Designing a minibinder for a Nocardioides minimal CRISPR polymerase protein

How can a small helical protein grip a surface that mixes short nonpolar side chains with a bulky aromatic ring and positive charges? This site, on the minimal CRISPR polymerase domain-containing protein of Nocardioides marmoriginsengisoli, offers a helix rich in alanine, along with a tryptophan and several arginines. Every structure and binding outcome described here comes from computational prediction, not measurement.

The target sequence is: MTMPDRQGWVAIADGDEVGALLDTFATVNDLDGLVRTSRQIDSDREHLSRWFIDLGATVALTVADTVIASGGGEPPGAAQYPSFDPTWSVGVGVDIAGARAALAVAKALGRNRVIDGRRWQVD

The starting binder is: SKLSKEEFKEVMAQLMEALERRADGDDEEDDKEEIDELVAMLENSEIVQKSNDEMRRLLKAMKVLMGLPPEMQREAWQIIYHLLLEAVDAQ

Predicted starting complex, target first:
């Protein structure tokens, strides 16, 4: 158990159905589509990482279609997140485990959304 | 069937208890049958039938999350449970 600050958040952002999208191009042997889509995902990931950094957050991980960030104070509201195509889903928690659970909820509810579970992760 | 808000919340509490027992792993098939029955009872209630799609999505999500590792399930279900409570109270 960590000794949490009284304020703080972790966000895990994940590109929606990226594997399925890339598999669609692979199925029809469309290598140009694969490359363009992969580059778009990379560009969006870099955009999101910079957006977090510009807000004063720390970006702990960027890989493939995932960004993990942390910060103090209040996390960004859902409406503040940049919009992408393909869309992304975000889970916010008091720690990584809480953020993973919130992200799973976002995906189960239909993706393309931000779920902040912190209200129910502190006693 | 026709459930009051209070009865709906009681069924939700029973559902959460069943989900937690299944996550503990002793009798997963019997608990799954109970979970399916409780979810159906909620889905078929007038509260859900007369709602927008939000409550249906929340109930479907509870079942989808049964596929997660047990430690993630409990926290994810707590989030959805409270979202459902807010939606019921907004009715």
């Amino acid at each position: 158990m960590t000794m949490p600050d009284r304020q703080g958040w972790v966000a895990i952002a994940d590109g929606d159905e990226v594997g399925a999208l890339l598999d669609t191009f692979a199925t029809v042997n469309d290598l140009d589509g694969l490359v363009r889509t992969s580059r778009q995902i990379d560009s969006d990931r870099e955009h999101l990482s910079r957006w977090f950094i510009d807000l004063g957050a720390t970006v702990a991980l960027t890989v493939a279609d995932t960004v993990i960030a942390s910060g103090g104070g209040e996390p960004p509201g859902a409406a503040q997140y940049p919009s992408f195509d393909p869309t992304w889903s975000v889970g916010v928690g008091v720690d990584i485990a809480g953020a993973r659970a919130a992200l799973a909820v976002a995906k189960a509810l239909g993706r393309n959304r931000v779920i902040d579970g912190r209200r129910w992760q502190v006693d | 069937s026709k459930l009051s808000k209070e009865e709906f919340k009681e069924v939700m509490a029973q559902l959460m208890e069943a989900l937690e027992r299944r996550a503990d792993g002793d009798d997963e098939e019997d608990d799954k049958e109970e979970i399916d029955e409780l979810v159906a009872m909620l889905e078929n209630s007038e509260i859900v039938q007369k709602s927008n799609d939000e409550m249906r999505r929340l109930l479907k999500a509870m079942k989808v999350l049964m596929g997660l590792p047990p430690e993630m399930q409990r926290e994810a279900w707590q989030i959805i449970y409270h979202l459902l409570l807010e939606a019921v109270d907004a009715q």

The binder meets the target mainly through its fourth and fifth helices. Each candidate makes a replacement in the reference, the best binder so far, and is compared with it.

1. What does E86R, a charge reversal in the binder's fifth helix, do? Computed binding goes down. The glutamate forms a salt bridge with target R119, whereas the arginine rests against target W120. Bringing a positive charge near R119 is a plausible cost, and the starting design remains the reference.

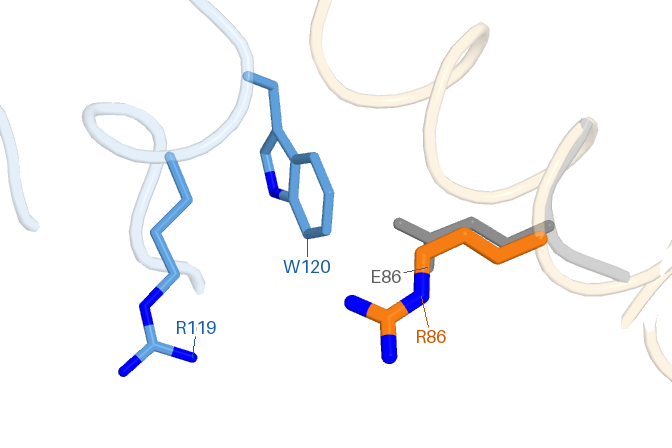
E86R is shown with the old side chain in gray, the new one in orange, and target R119 and W120 in blue. In every panel, a dashed line is a polar contact in that particular model; the discussion ignores those that don't recur across predictions.

2. How does I79L, an exchange of isomers in the fifth helix, fare? It is predicted to be damaging. Isoleucine nestles among target A102, V105, G117 and W120. Leucine keeps these neighbors and also reaches target I115, but binder L68 loses touch with target A104. The different branching may shift how the binder sits, so I79 stays.

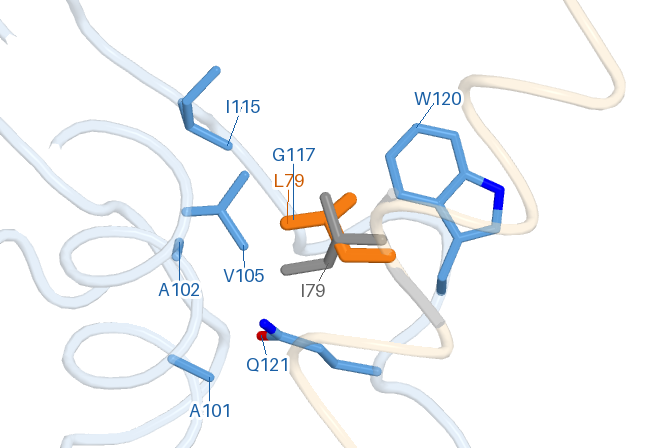
I79L is shown among target A101, A102, V105, I115, G117, W120 and Q121.

3. What follows when L65W puts a large ring on the fourth helix? Computed binding falls, and L65 is retained. Leucine lies against target A104 and A108, while tryptophan meets A104 and V105. Binder E54 and R57 gain interactions, but A61, L68 and L83 lose theirs with target A108, A104 and W120, respectively. The ring seems too bulky to fit without disturbing the interface.

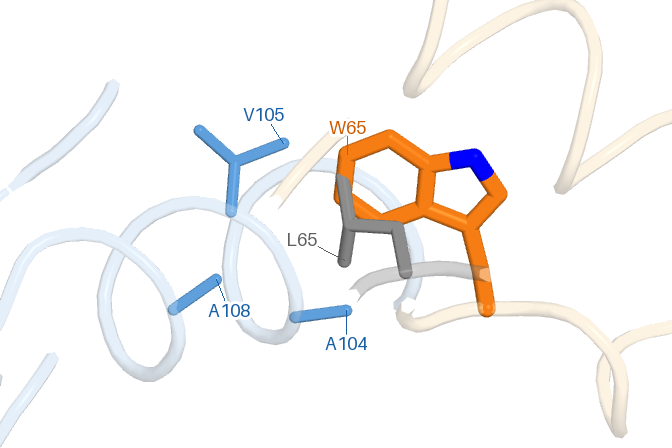
L65W appears beside target A104, V105 and A108.

4. What is the effect of I79K, which introduces a positive charge? The replacement is predicted to be severely damaging and is dropped. The binder can no longer be placed reliably on the target, so the lysine's contacts are unknown. Burying a charge where isoleucine meets target A102, V105 and W120 would probably be costly.

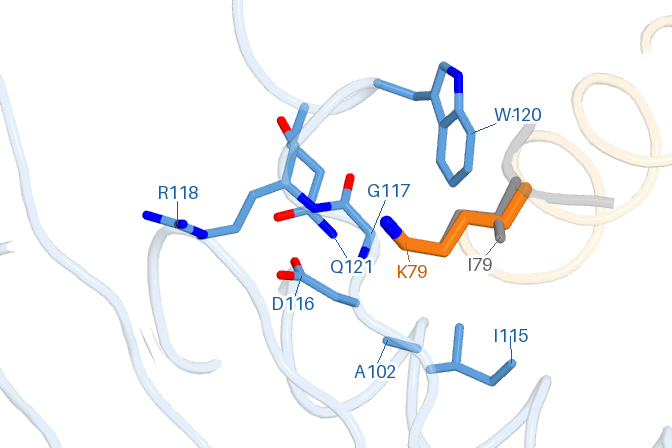
I79K is laid onto the earlier design's pose, near target residues including A102, I115, G117 and W120.

5. Does shortening a fifth-helix side chain with M72A matter? Yes, computed binding goes down. Methionine reaches target R100, while alanine makes no lasting contact. The long, flexible side chain probably covers surface that a methyl group cannot reach, and the reference keeps it.

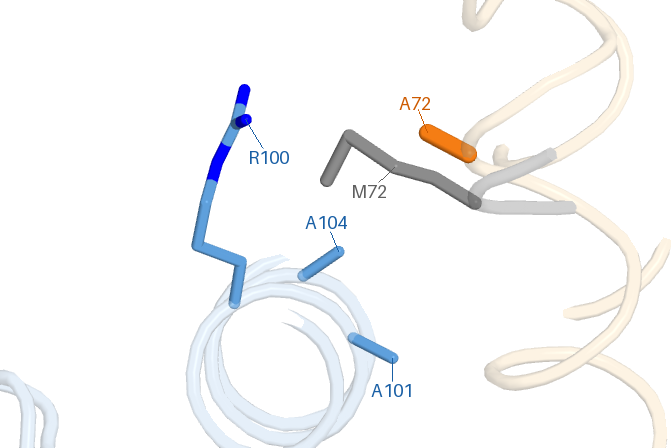
M72A is shown with target R100, A101 and A104.

6. What about E86D, which keeps the charge on a shorter side chain? It is predicted to be tolerated, with no gain, so E86 stays. The salt bridge to target R119 disappears, as does the contact of binder L83 with target W120. The bridge therefore looks dispensable, suggesting that E86R suffers more from the added arginine than from the lost pairing.

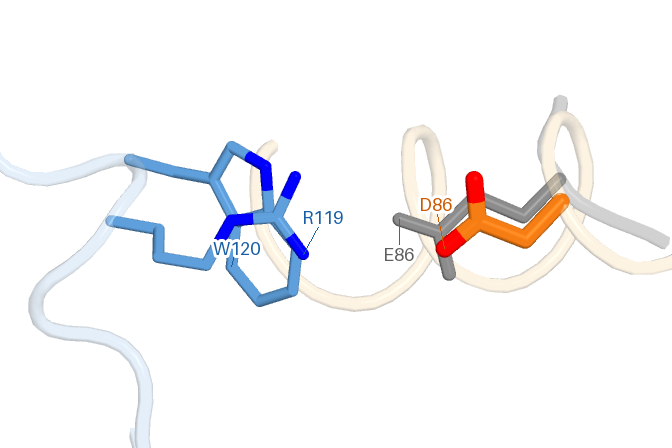
E86D appears with target R119 and W120.

7. How does the binder respond to Q78R in its fifth helix? Computed binding goes up, and this candidate becomes the reference. Glutamine has no consistent partner, but arginine lies against target W120 and forms hydrogen bonds to the backbone of target G117 and W120. Its reach and hydrogen-bond donors plausibly suit the carbonyl groups there.

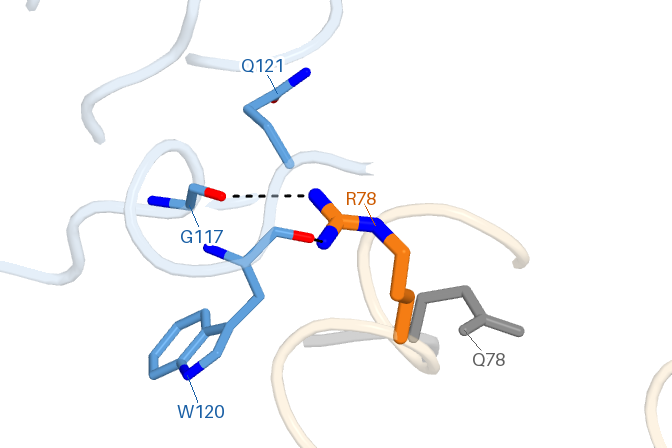
Q78R is shown beside target G117, W120 and Q121.

8. What happens when A61V enlarges a side chain in the fourth helix? The change is predicted to be damaging and is not kept. In the reference, alanine touches target A108. Valine also touches L109, and binder M72 gains target A101, but binder L65 loses A108. A branched side chain may wedge the helices apart where they approach closely.

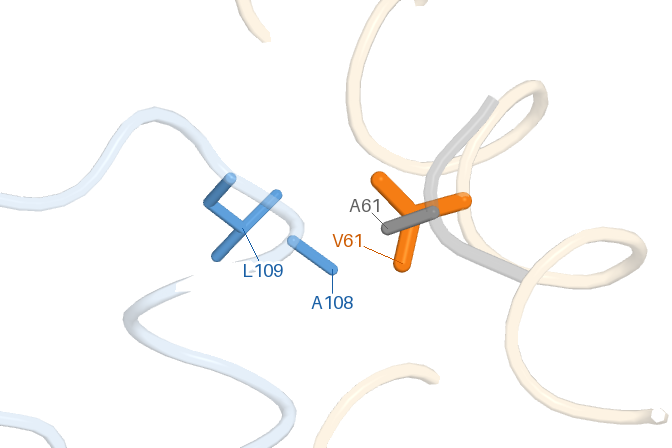
A61V appears next to target A108 and L109.

9. Where does R78S, a much smaller polar residue, leave the design? Computed binding is about level, so R78 remains. Serine gives up arginine's packing against target W120 and its bond to G117, but still hydrogen bonds to the W120 backbone. Binder E75 also gains packing and a backbone hydrogen bond with target V122, which may compensate.

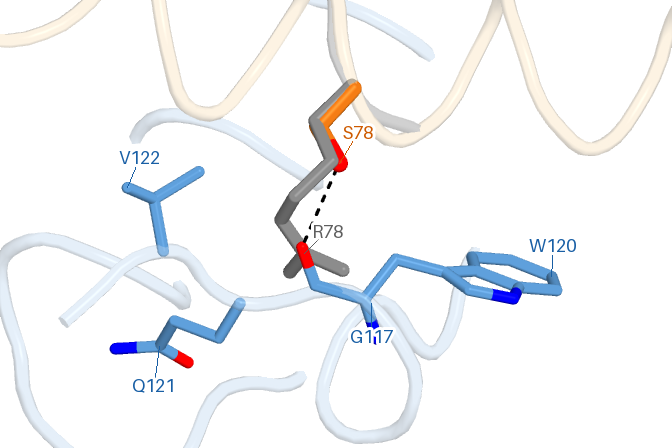
R78S is shown with target G117, W120, Q121 and V122.

10. Does E75D, a shorter acid in the fifth helix, make a difference? It is predicted to be tolerated without benefit, and the reference stands. Glutamate rests on target A101, which aspartate only grazes, while binder I80 picks up target L109. Close contact between this position and A101 appears to matter little.

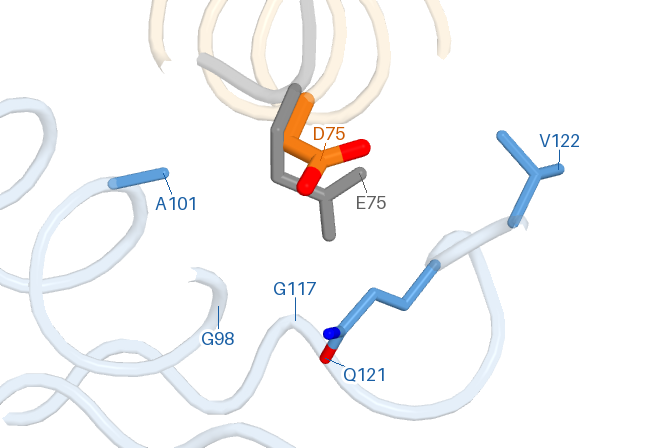
E75D appears among target G98, A101, G117, Q121 and V122.

11. What comes of K63V, which removes a charge from the fourth helix? This replacement is predicted to be advantageous and joins Q78R in the reference. Neither lysine nor valine makes sustained contact with the target, so the contacts do not explain the gain. An indirect effect is possible, such as less positive charge near a site rich in arginine.

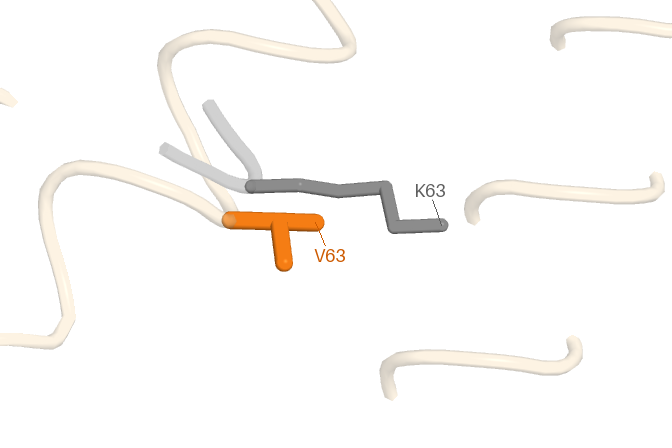
K63V is shown with no target residue close enough to be drawn.

12. How does L58Q, a polar replacement in the fourth helix, turn out? Computed binding rises, and Q58 is carried forward. Both side chains lean on target L109. Elsewhere, binder E75 gains contact with target Q121, while R78 loses its hydrogen bonds to the target backbone. Glutamine may suit a partly exposed position, but these mixed changes give no clear explanation.

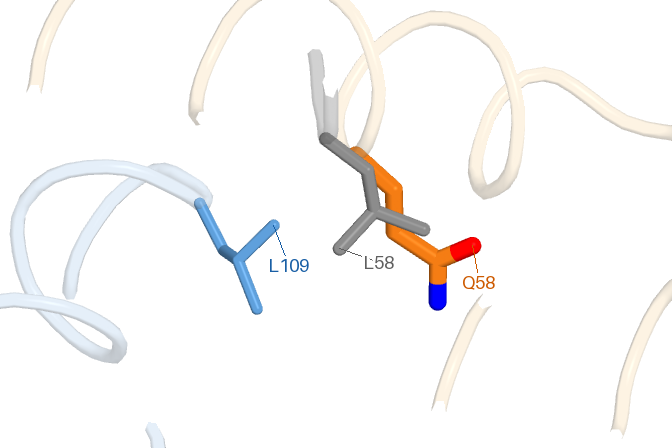
L58Q appears beside target L109.

13. What if D53G removes a side chain from the fourth helix? Computed binding stays about the same, and D53 is retained. Neither residue engages the target steadily. Elsewhere, binder L65 and M72 gain contacts and R78 regains its hydrogen bond to target G117, while E75 loses target Q121. Added contacts need not add up to a better design.

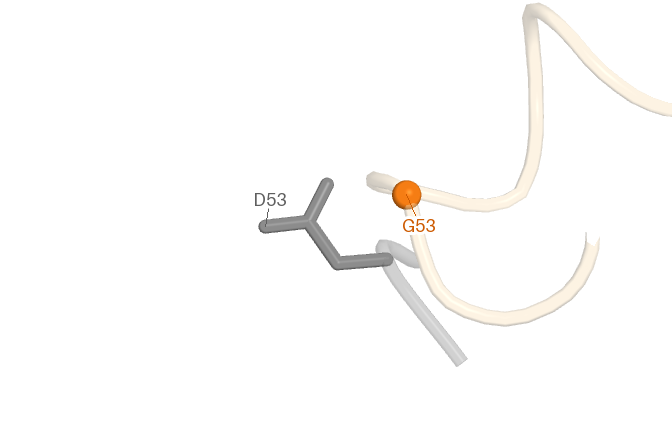
D53G is shown with no target residue near enough to appear.

14. How does an aromatic ring fare in R78Y? The prediction is that it is damaging, so arginine stays. Both residues lie against target W120 and V122, although binder E75 loses target Q121. Since serine is tolerated here in an earlier reference, the trouble may be the rigid ring more than the missing charge.

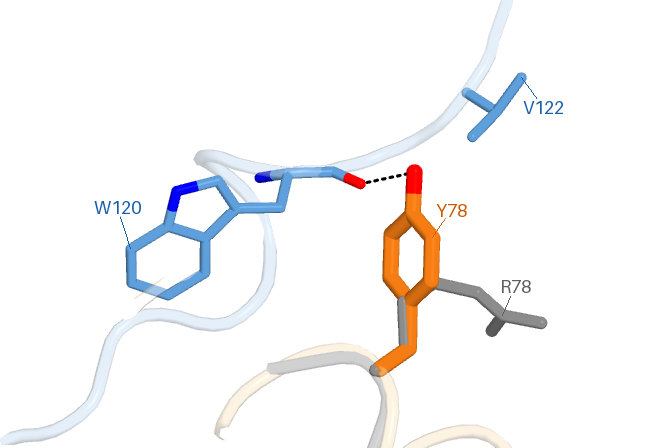
R78Y appears with target W120 and V122.

15. What does A61Y do in the fourth helix? Computed binding drops sharply, and the candidate is set aside. Alanine sits against target A108, but with tyrosine no dependable arrangement of the complex emerges. Together with the milder loss for valine, this suggests a tight space in which the penalty grows with side-chain size.

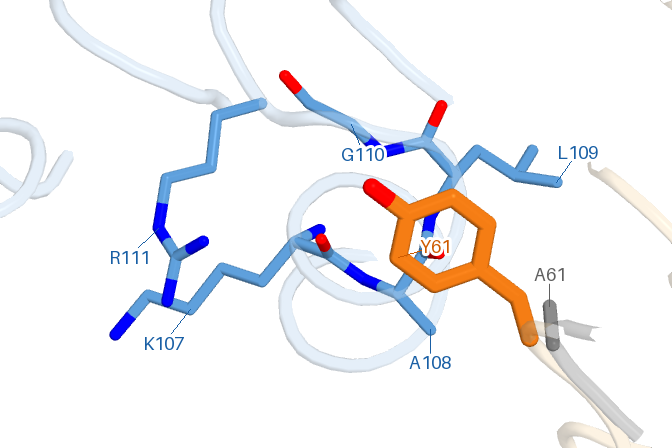
A61Y is laid onto the earlier design's pose, beside target K107, A108, L109, G110 and R111.

16. How does E75D behave now that the reference includes K63V+L58Q? Again it is predicted to be tolerated, and again it is not adopted. Glutamate now contacts target A101 and Q121, whereas aspartate merely brushes A101. The repeated result suggests that the extra reach is unnecessary, though it leaves the role of the charge untested.

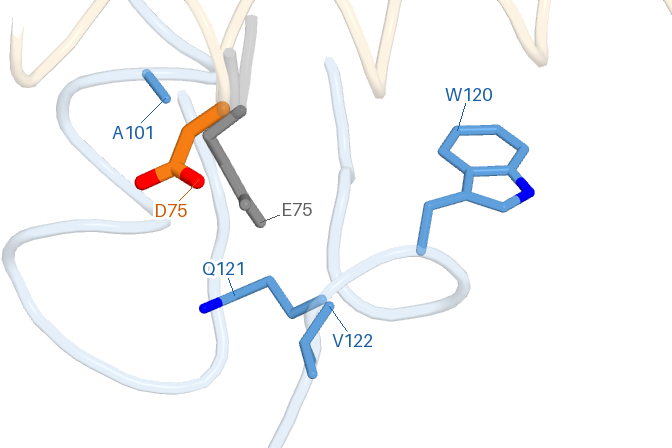
E75D is shown with target A101, W120, Q121 and V122.

17. What results from H82F, which exchanges one ring for another in the fifth helix? Computed binding is essentially unchanged, and H82 stays. Either ring rests against target W120. Binder R78 trades its packing on W120 for backbone hydrogen bonds, M72 gains target A101, and E75 loses target Q121. Histidine's ring nitrogens do not seem essential.

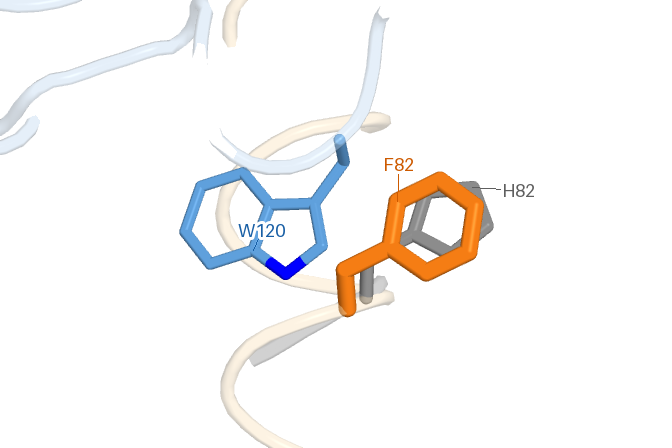
H82F appears next to target W120.

18. What is the consequence of L83H, one residue further along? It is predicted to be highly damaging, so leucine is kept. Leucine touches target W120, while histidine finds no stable partner, and binder E75 loses target A101 and Q121. Because E86D also loses the contact between L83 and W120 without harm, the likelier problem is a polar ring unsettling the local nonpolar packing.

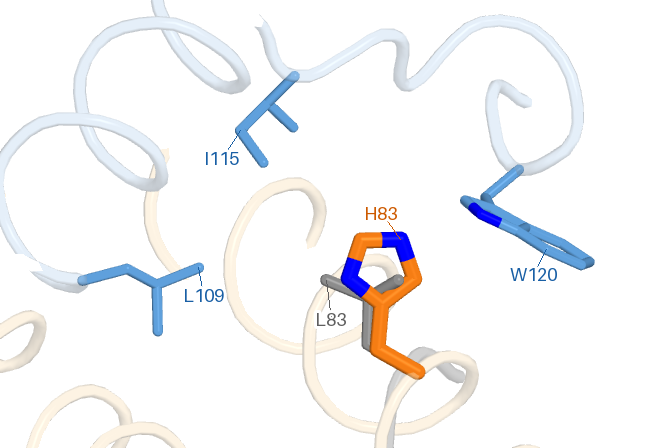
L83H is shown with target L109, I115 and W120.

19. How does H82I, with a branched aliphatic side chain, compare? Computed binding goes down steeply, and the reference is unchanged. Isoleucine still touches target W120, and binder R78 and E86 even gain hydrogen bonds, although E75 loses target Q121. These contacts do not account for so large a loss. Given the tolerance of phenylalanine, a flat ring may be what suits W120.

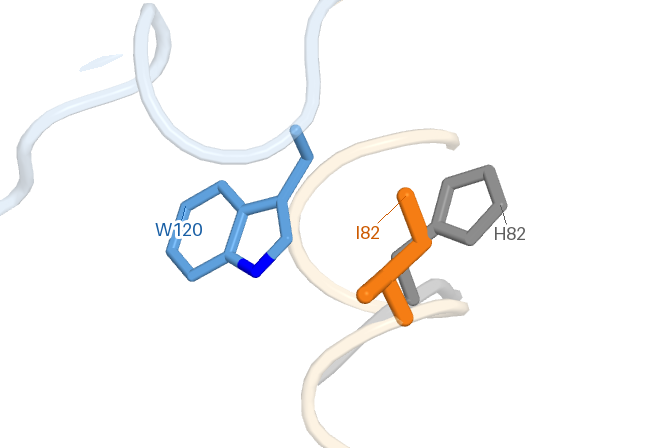
H82I appears beside target W120.

The best design overall is L58Q+K63V+Q78R. Its computed binding is far better than that of the starting binder, and its interface is predicted with confidence.

Its sequence is: SKLSKEEFKEVMAQLMEALERRADGDDEEDDKEEIDELVAMLENSEIVQKSNDEMRRQLKAMVVLMGLPPEMQREAWRIIYHLLLEAVDAQ

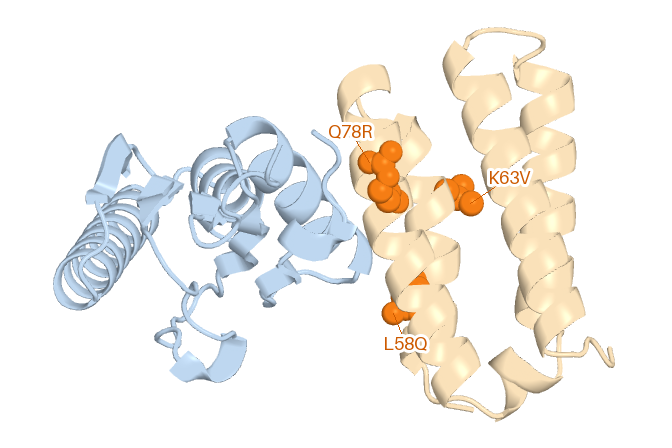
The whole final complex is shown with the target in pale blue, the binder in pale orange, and the side chains of L58Q+K63V+Q78R as orange spheres.

For this target, the predictions favor a closely fitted nonpolar center. Against the target helix running from R100 to L109, that means a small alanine at binder position 61, leucine at 65, a long side chain such as methionine at 72, and isoleucine at 79. Around target W120, they favor a flat ring at 82, either histidine or phenylalanine, along with leucine at 83 and arginine at 78, where serine does about as well.

Outside that center, the predictions favor glutamine at 58 and valine at 63, for reasons the contacts leave open, and accept either acid at 75 and 86. They argue against extra bulk at 61 or 65, trimming 72 to alanine, tyrosine at 78, leucine at 79 and arginine at 86. The replacements most strongly disfavored put a large ring at 61, a positive charge at 79, isoleucine at 82 or a polar ring at 83.